# Tuning a nanobody against an acyl carrier protein

The target was an acyl carrier protein from Alphaproteobacteria: MLGKISEIIVDVLDLDDLSPESITRETTADDVEGWDSLQHVRILTSIERSFGFRFASDEIAELRDVGELVDRVATKIA

The starting binder was a 124-residue nanobody (VHH): QVQLVESGGGLVQAGGSLKVSCAASGRLSSNYVVAWFRQAPGKEREFVSGILAEDYLLYADSVKGRFTISRDNTKNTVSLQMDSLKPEDTAVYYCAAKPGNNAMSFRPESFDYWGQGTQVTVSS

Folding the sequences together gives this model.
């Protein structure tokens, strides 16, 4: 799960120096240059498309790092 | 430097409506995350509603279906229409904003700019 979500993040951000392997469960948007509000929306919508579900607003508001994002996606598709 | 000023608070009876507005003195770009928080006496600030880039809207469960957040880029304002108000909605309502960094978190500690707050009181 982390690997697939990390690939989506890297693809959306489209940064030359960023690889999926550098993203960990503890990674936050603040840790990654270019992960602004616009790119965050694009990451979320790409995940929704890729896994076939929609986030609820409170789910998005509670996220603190990539690890929580991964865990939320796993719960949504279980 | 962005300064935020809330307006539109007041006293209303339960079941009534109010609209609170947040005016920014600097430009709030589409990258800024803007959120409404509220704080009742003796309680911690809690997230109410937020707006991300491209008008991606978020609502706390306790207000979903009753509150509507909106942005007016021409007036550089973000508004919260509050309908079907209940006494438990009584609080000081704060507008907060941050640049798009750390867009995952809607904790109060992640926001850089805060208004002074506007009191909303809902009588039973």
């Amino acid at each position: 799960m982390l690997g697939k979500i990390s690939e989506i993040i890297v693809d959306v951000l489209d940064l030359d120096d960023l690889s999926p392997e550098s993203i960990t469960r503890e990674t936050t948007a603040d840790d990654v240059e270019g992960w602004d509000s616009l790119q965050h929306v694009r990451i979320l919508t790409s995940i929704e498309r890729s896994f076939g579900f929609r986030f609820a607003s409170d789910e998005i508001a509670e996220l603190r790092d990539v690890g929580e994002l991964v865990d939320r996606v796993a719960t949504k598709i279980a | 430097q962005v300064q935020l000023v809330e307006s539109g608070g007041g006293l209303v009876q339960a079941g009534g409506s109010l609209k609170v507005s947040c005016a920014a003195s600097g430009r709030l770009s589409s990258n800024y995350v803007v959120a409404w928080f509220r704080q009742a006496p003796g309680k911690e600030r809690e997230f109410v509603s937020g707006i991300l880039a491209e008008d991606y809207l978020l609502y706390a469960d306790s207000v979903k279906g009753r509150f509507t957040i909106s942005r007016d880029n021409t007036k550089n304002t973000v508004s919260l229409q509050m309908d079907s108000l209940k006494p438990e909605d009584t609080a000081v309502y704060y507008c907060a904003a941050k640049p798009g960094n750390n867009a995952m978190s809607f904790r109060p500690e992640s926001f850089d700019y805060w208004g002074q707050g506007t009191q909303v009181t809902v009588s039973s």

The modelled site covered two stretches of the target. One ran from T28 to V41, with acidic D30 and D36 and a small polar S37 among hydrophobic residues such as W35 and V41. The other ran from A56 to V66, mixing nonpolar I60, A61 and L63 with several charged side chains. Numbering is sequential along each chain and follows no antibody scheme.

All structures and binding effects here were computed, and none has been tested experimentally. Each variant was built on the best design so far, which I'll call the baseline.

## N31D/Y56W

Applied to the starting design, N31D/Y56W was predicted to be roughly binding-neutral. It added a negative charge to CDR1 and a larger aromatic ring to CDR2. Neither design could be placed reliably on the target, so there were no contacts to compare, and the start remained the baseline.

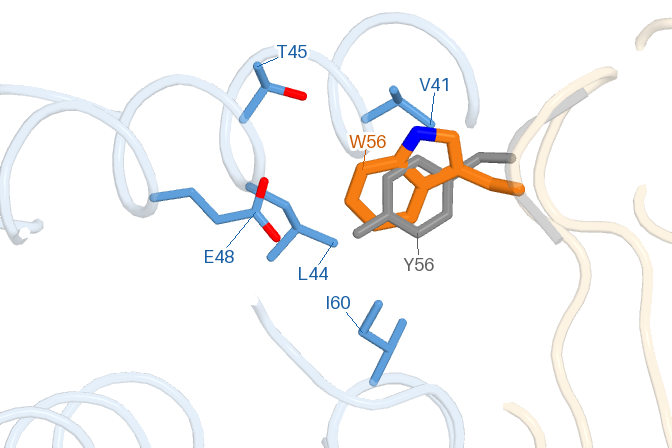
Y56W near target V41, L44 and I60, with the old side chain gray, the new one orange and target residues blue. Each close-up shows one of several predicted models, with close polar atoms joined by dashes; only those that persist from model to model count as bonds in the text.

## G100R/N101R

Under G100R/N101R, interaction with the target was expected to be favoured, and both CDR3 mutations were kept. The binder now had a well-defined placement, with R100 resting against target S37 and hydrogen bonding to it, including backbone to backbone. R101 only brushed target A29, D30, W35 and D36. Positive charge may have suited this acidic patch, and replacing glycine may have steadied the loop, but neither mutation could be credited separately.

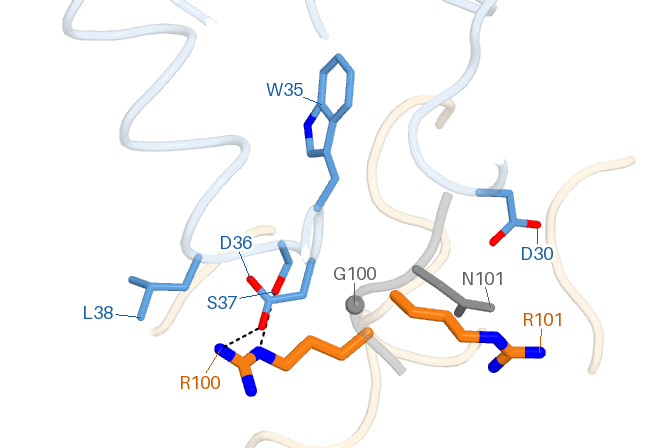
G100R/N101R beside target D30, W35, D36 and S37.

## L52I

The computed binding outcome for L52I, compared with the baseline, was a loss. In CDR2, L52 had made a backbone hydrogen bond to target S37 and sat against S37, H40 and V41. With isoleucine, the binding geometry became uncertain. The two side chains are the same size, so branching closer to the backbone was probably the difficulty. Leucine stayed.

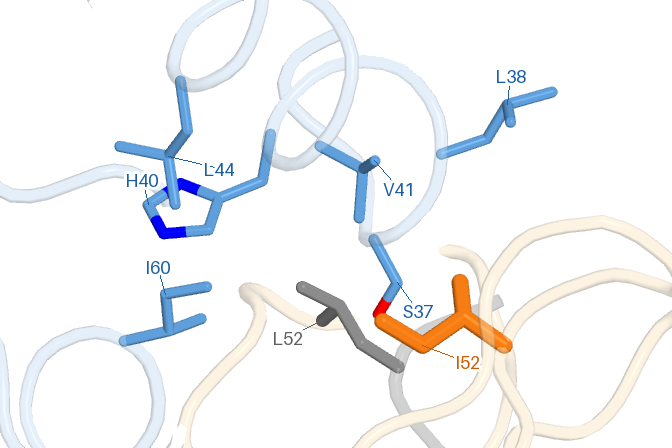
L52I among target S37, H40 and V41.

## L58M/R100I

Where L58M/R100I was made, predicted affinity fell sharply, and the pair was dropped. CDR2's L58 had lain against target S57 and I60, while R100 had hydrogen bonded to target S37. The variant had no dependable placement. Trading arginine for a branched, uncharged residue could have disturbed CDR3, though the methionine could also have been responsible.

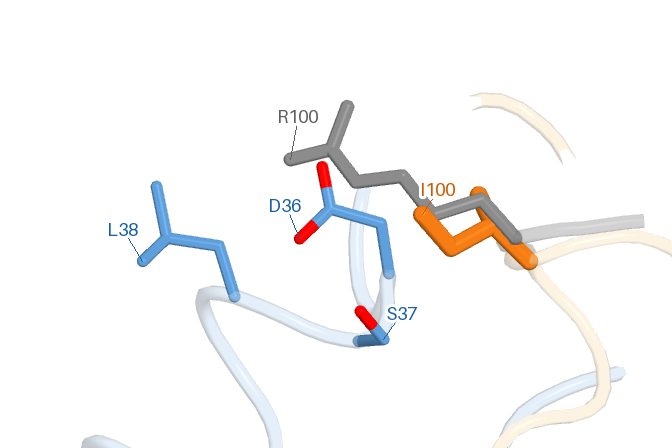
R100I next to target D36, S37 and L38.

## A103P

In the A103P variant, the modelled bond with the target was stronger than in the baseline. This CDR3 alanine had contacted target D36, S37 and H40, and proline extended that to A29 and W35. Binder S105 also gained a backbone-to-backbone hydrogen bond with target L63, although L52 and R100 lost packing against target S37, as did M104 against target L63. Proline's ring plausibly filled more space while stiffening the loop. It was carried forward.

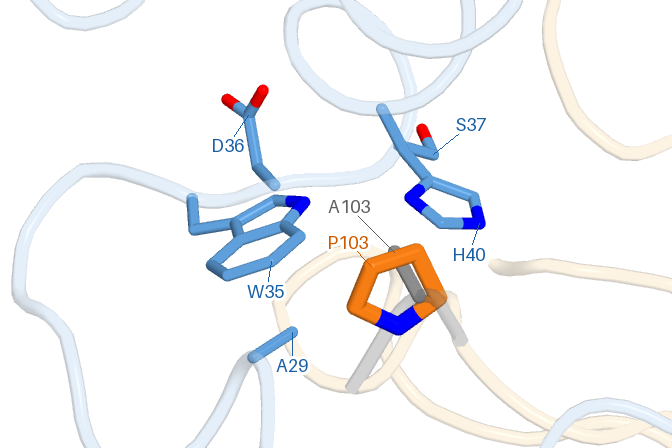
A103P with target A29, W35, D36, S37 and H40.

## A53N

If I had to sum up the prediction for A53N in a word, it'd be worse. Alanine at this CDR2 position had grazed target S37 and V41, and asparagine added only a faint touch on L38. Elsewhere, binder M104 gained contact with target L63 and R64, and binder R107 formed a salt bridge with target E68. Those gains did not explain the decline, and A53 stayed.

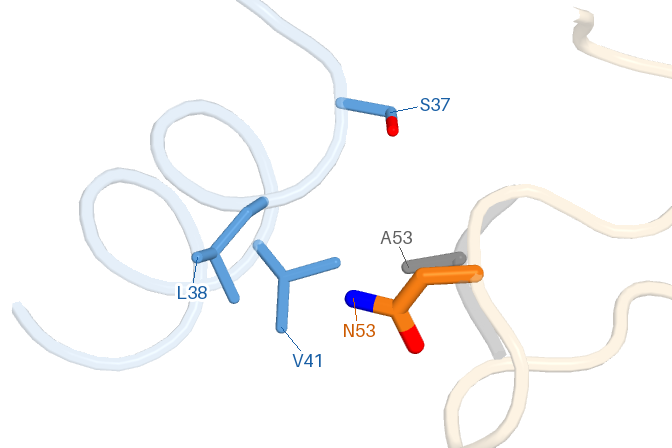
A53N near target S37, L38 and V41.

## N102H

Applied to the baseline, N102H favoured binding in the model and was kept. Asparagine in CDR3 had scarcely reached target D30, whereas histidine lay against it and made a hydrogen bond. A ring offering both surface and a hydrogen bond donor seemed a good partner for aspartate. Binder L52 also regained its packing with target S37, and M104 met target R64.

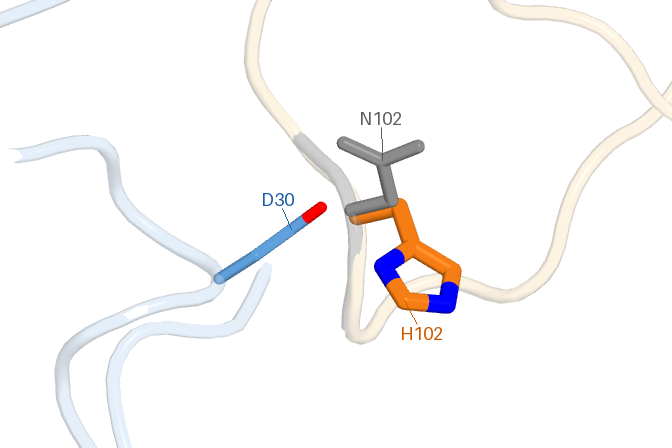
N102H beside target D30.

## L58M/Y59Q

Under L58M/Y59Q, interaction with the target was predicted to be strongly disfavoured. Both CDR2 residues had engaged target S57, L58 by packing that also covered I60, and Y59 through a backbone hydrogen bond. No clear binding arrangement remained. Glutamine could in principle make the same backbone bond, so a shift in local shape was one possible cause. Neither mutation was kept.

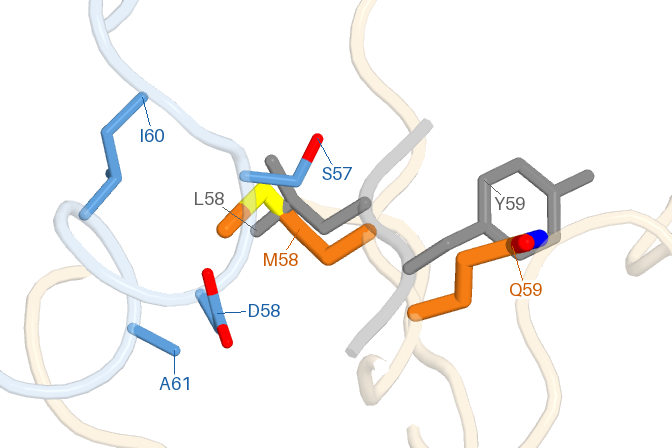
L58M/Y59Q with target S57, D58, I60 and A61.

## L58M

The predicted outcome for L58M alone, against the same baseline, was a large loss. Replacing the leucine that lay on target S57 and I60 left the complex poorly defined, even with Y59 intact. In these surroundings, the longer, more flexible methionine apparently could not stand in for leucine, so the baseline held.

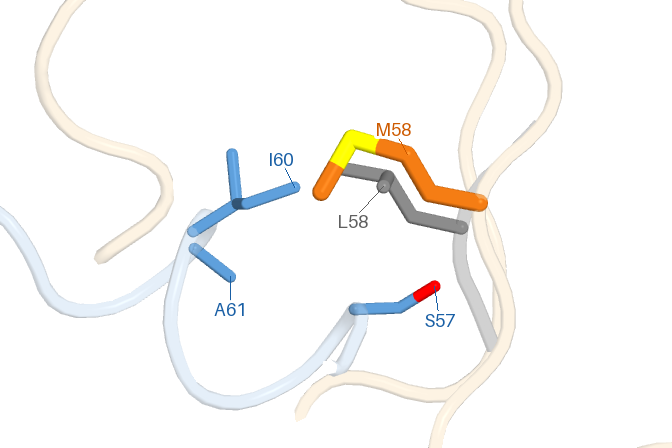
L58M near target S57, I60 and A61.

## L57G/P103R

With L57G/P103R, the binder's computed affinity dropped steeply. L57 in CDR2 had only skimmed target S57, but P103 had nestled among target A29, W35, D36, S37 and H40. The variant could not be positioned with confidence and was discarded. Arginine may have been too bulky for proline's place, glycine may have loosened CDR2, or both.

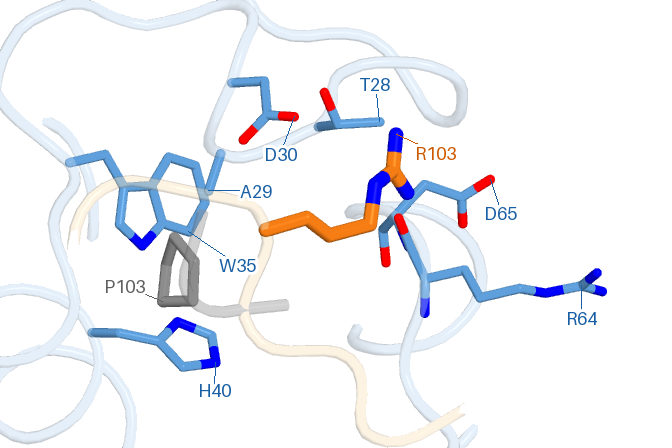
P103R laid onto the earlier design's pose, near target A29, D30, W35 and H40.

## R101G/S105N

In the R101G/S105N variant, predicted binding was far weaker than in the baseline. R101 had made only glancing contact with target D30, W35 and D36, while S105 had paired its backbone with that of target L63. With no reliable structure afterward, I could only suspect lost charge attraction or an altered CDR3 shape. Both mutations were left behind.

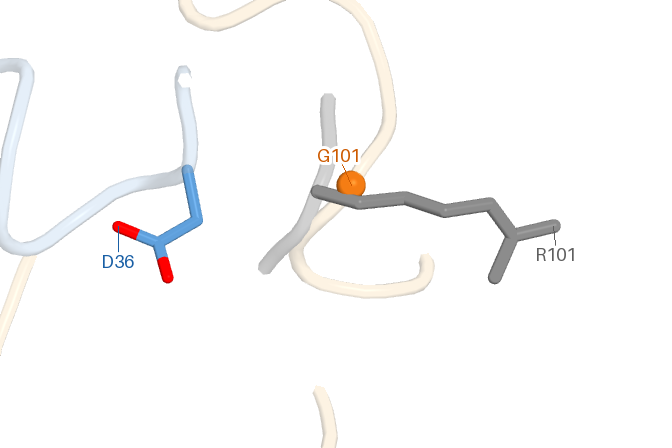
R101G beside target D36.

## Y59L/P103S

Summed up briefly, the prediction for Y59L/P103S was much worse. It replaced the tyrosine whose backbone bonded to target S57 and the proline lying against target W35 and its neighbours, and the binder's placement became doubtful. Serine lacks proline's nonpolar ring and rigidity, which may have mattered, but its effect could not be separated from that of Y59L. The baseline was unchanged.

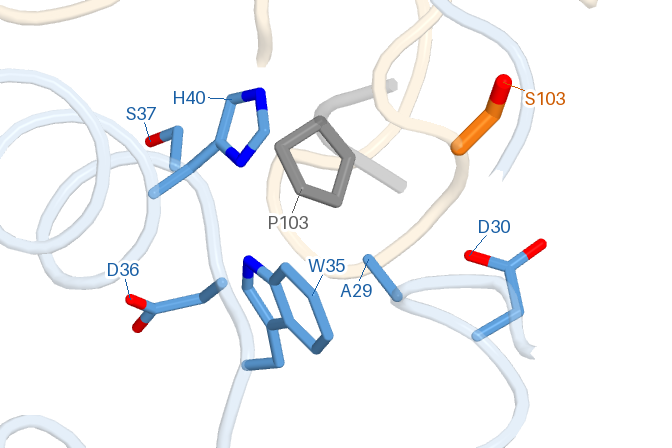
P103S laid onto the earlier design's pose, with target A29, W35, D36, S37 and H40.

## V33I/A53T

Added to the baseline, V33I/A53T was computed to favour binding, and both mutations were carried forward. V33 in CDR1 had barely reached target S37, and A53 in CDR2 had just grazed target V41. Both replacements sat firmly against S37, and binder M104 gained contact with target T28. These small increases in bulk seemed to close gaps around the serine.

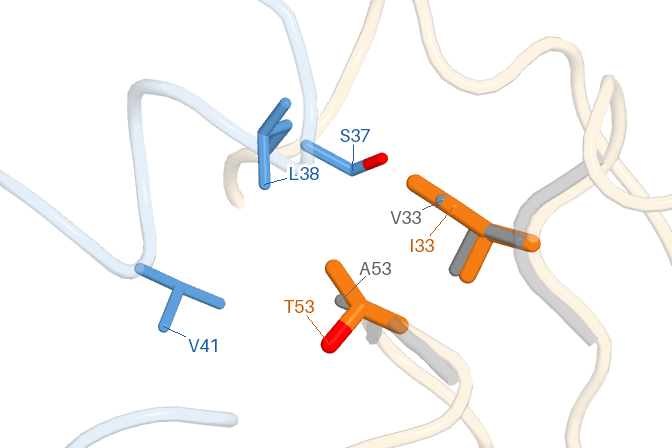
V33I/A53T around target S37, L38 and V41.

## L58Y

Under L58Y, interaction with the target was expected to be heavily disfavoured. Leucine's fit against target S57 and I60 gave way to a complex with no trustworthy geometry. Tyrosine's broad, rigid ring may have been too much for that space, and it was not adopted.

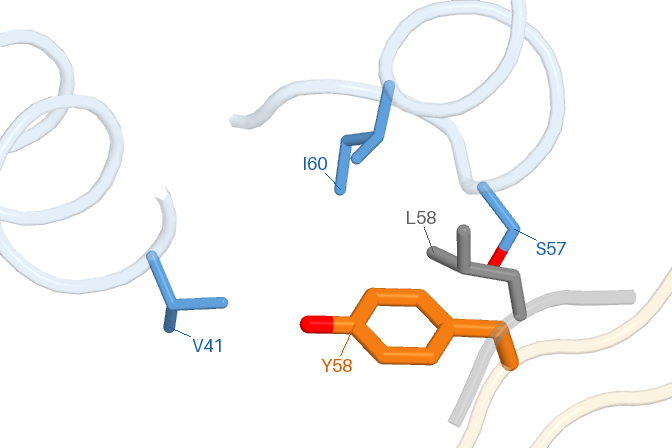
L58Y near target V41, S57 and I60.

## I33V

The modelled outcome for I33V, relative to the baseline, was a loss. Going back to valine reduced the contact with target S37 to a light touch. Binder M104 also lost target T28, although T53 gained packing with target V41. Because T53 remained, this reversal isolated position 33 and suggested that isoleucine's extra carbon was useful in its own right. I33 stayed.

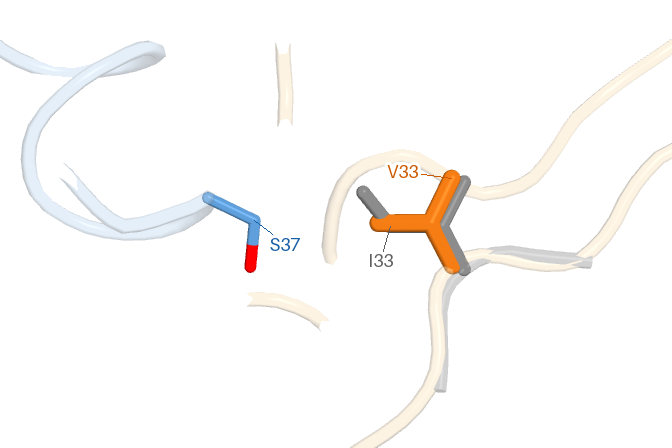
I33V beside target S37.

## F106A/R107D

Where F106A/R107D was made, predicted affinity plunged. In CDR3, F106 had rested on target A61 and shared a backbone-to-backbone hydrogen bond with it. R107 had hydrogen bonded to the backbone of target E62 and leaned against target R64 despite their like charges. Aspartate might look a better partner for R64, but the variant had no convincing placement and was rejected. Losing two large side chains probably outweighed any electrostatic relief.

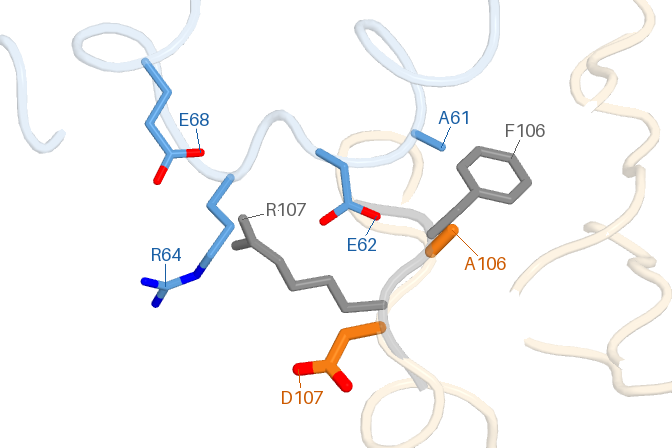
F106A/R107D with target A61, E62, R64 and E68.

## H102E

In the H102E variant, the computed bond with the target was weaker than in the baseline. Glutamate still lay against target D30, but the hydrogen bond was gone and two negative charges now sat close together. That supported the idea that this position benefited from a donor facing the aspartate. Histidine was retained.

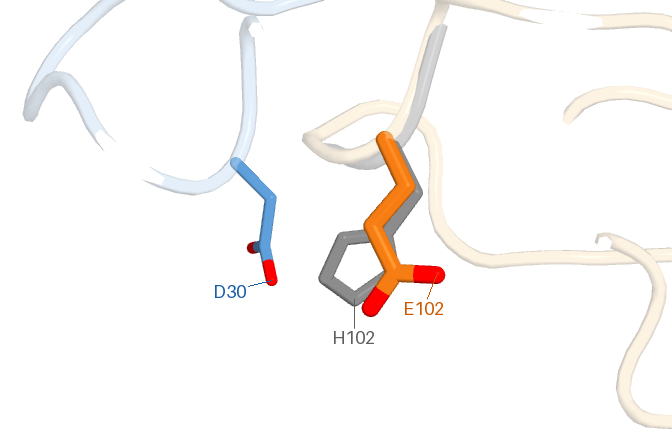
H102E next to target D30.

## P103L

If I had to sum up the prediction for P103L, it'd be far worse. Proline had fitted against target A29, W35, D36, S37 and H40, and with leucine the binding arrangement was unresolved. As a lone mutation, this suggested that hydrophobicity was not enough, and that proline's compactness or backbone restraint mattered. P103 stayed.

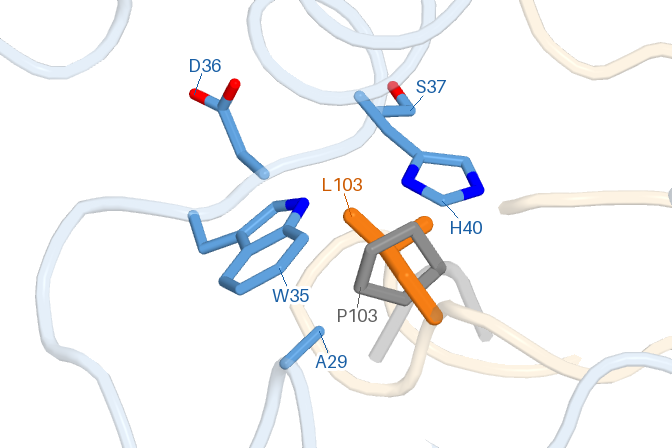
P103L among target A29, W35, D36, S37 and H40.

## Y56F/L58M

Applied to the baseline, Y56F/L58M was predicted to favour binding, and both mutations were kept. F56 preserved tyrosine's contacts with target V41 and I60 without the hydroxyl. M58 covered target S57 and I60 as leucine had and also reached A61, while binder L52 lost its packing with target H40.

L58M had done badly alone, so its effect evidently depended on its surroundings. Removing the nearby hydroxyl may have let CDR2 settle differently, but the baseline had also acquired I33 and T53 since then, so Y56F could not take sole credit.

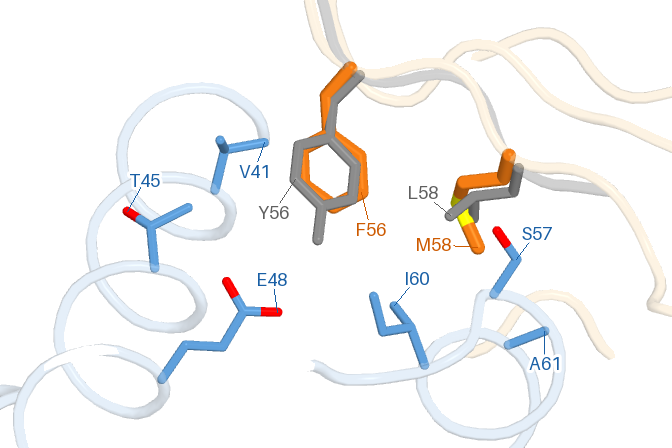
Y56F/L58M with target V41, S57, I60 and A61.

## The resulting design

The best design overall combined V33I/A53T/Y56F/L58M/G100R/N101R/N102H/A103P. It had a confidently modelled interface and was predicted to bind far better than the start.

Its sequence was: QVQLVESGGGLVQAGGSLKVSCAASGRLSSNYIVAWFRQAPGKEREFVSGILTEDFLMYADSVKGRFTISRDNTKNTVSLQMDSLKPEDTAVYYCAAKPRRHPMSFRPESFDYWGQGTQVTVSS

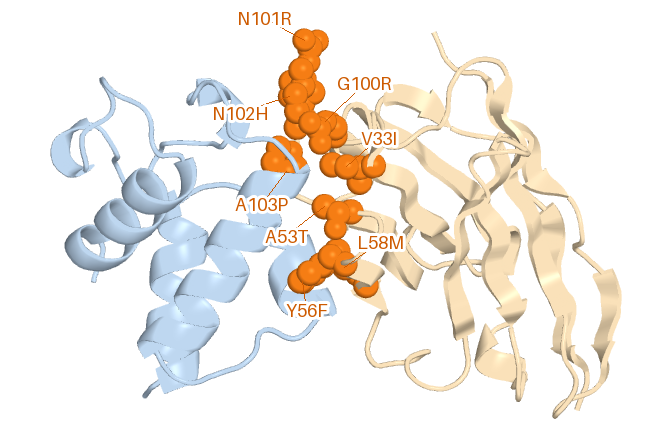
The whole final complex, with the target pale blue, the binder pale orange and side chains that differ from the start as orange spheres.

## What this target wants from a binder

The predictions favoured a close fit around target S37, supplied by binder I33, L52 and T53 and the backbone of R100. The neighbouring acidic residues suited positive or hydrogen-donating partners: in the final model, R100 formed a salt bridge with target D36 and H102 hydrogen bonded to target D30. A compact proline was preferred at binder position 103, where it joined M104 in covering target A29, W35 and H40.

Toward target I60 and A61, the models favoured nonpolar side chains, with binder F56 and M58 taken together and framework F47 resting on A61. Backbone hydrogen bonds tied binder Y59, S105 and F106 to target S57, L63 and A61 respectively, and R107 reached the backbone of target E62. Those binder residues were changed only in pairs, so their individual side-chain needs remained open.

The predictions argued against an acid at binder position 102, leucine at 103, isoleucine at 52, asparagine at 53, tyrosine at 58 and a return to valine at 33. Methionine at 58 was favoured only alongside F56, I33 and T53, so I would not expect it to transfer on its own.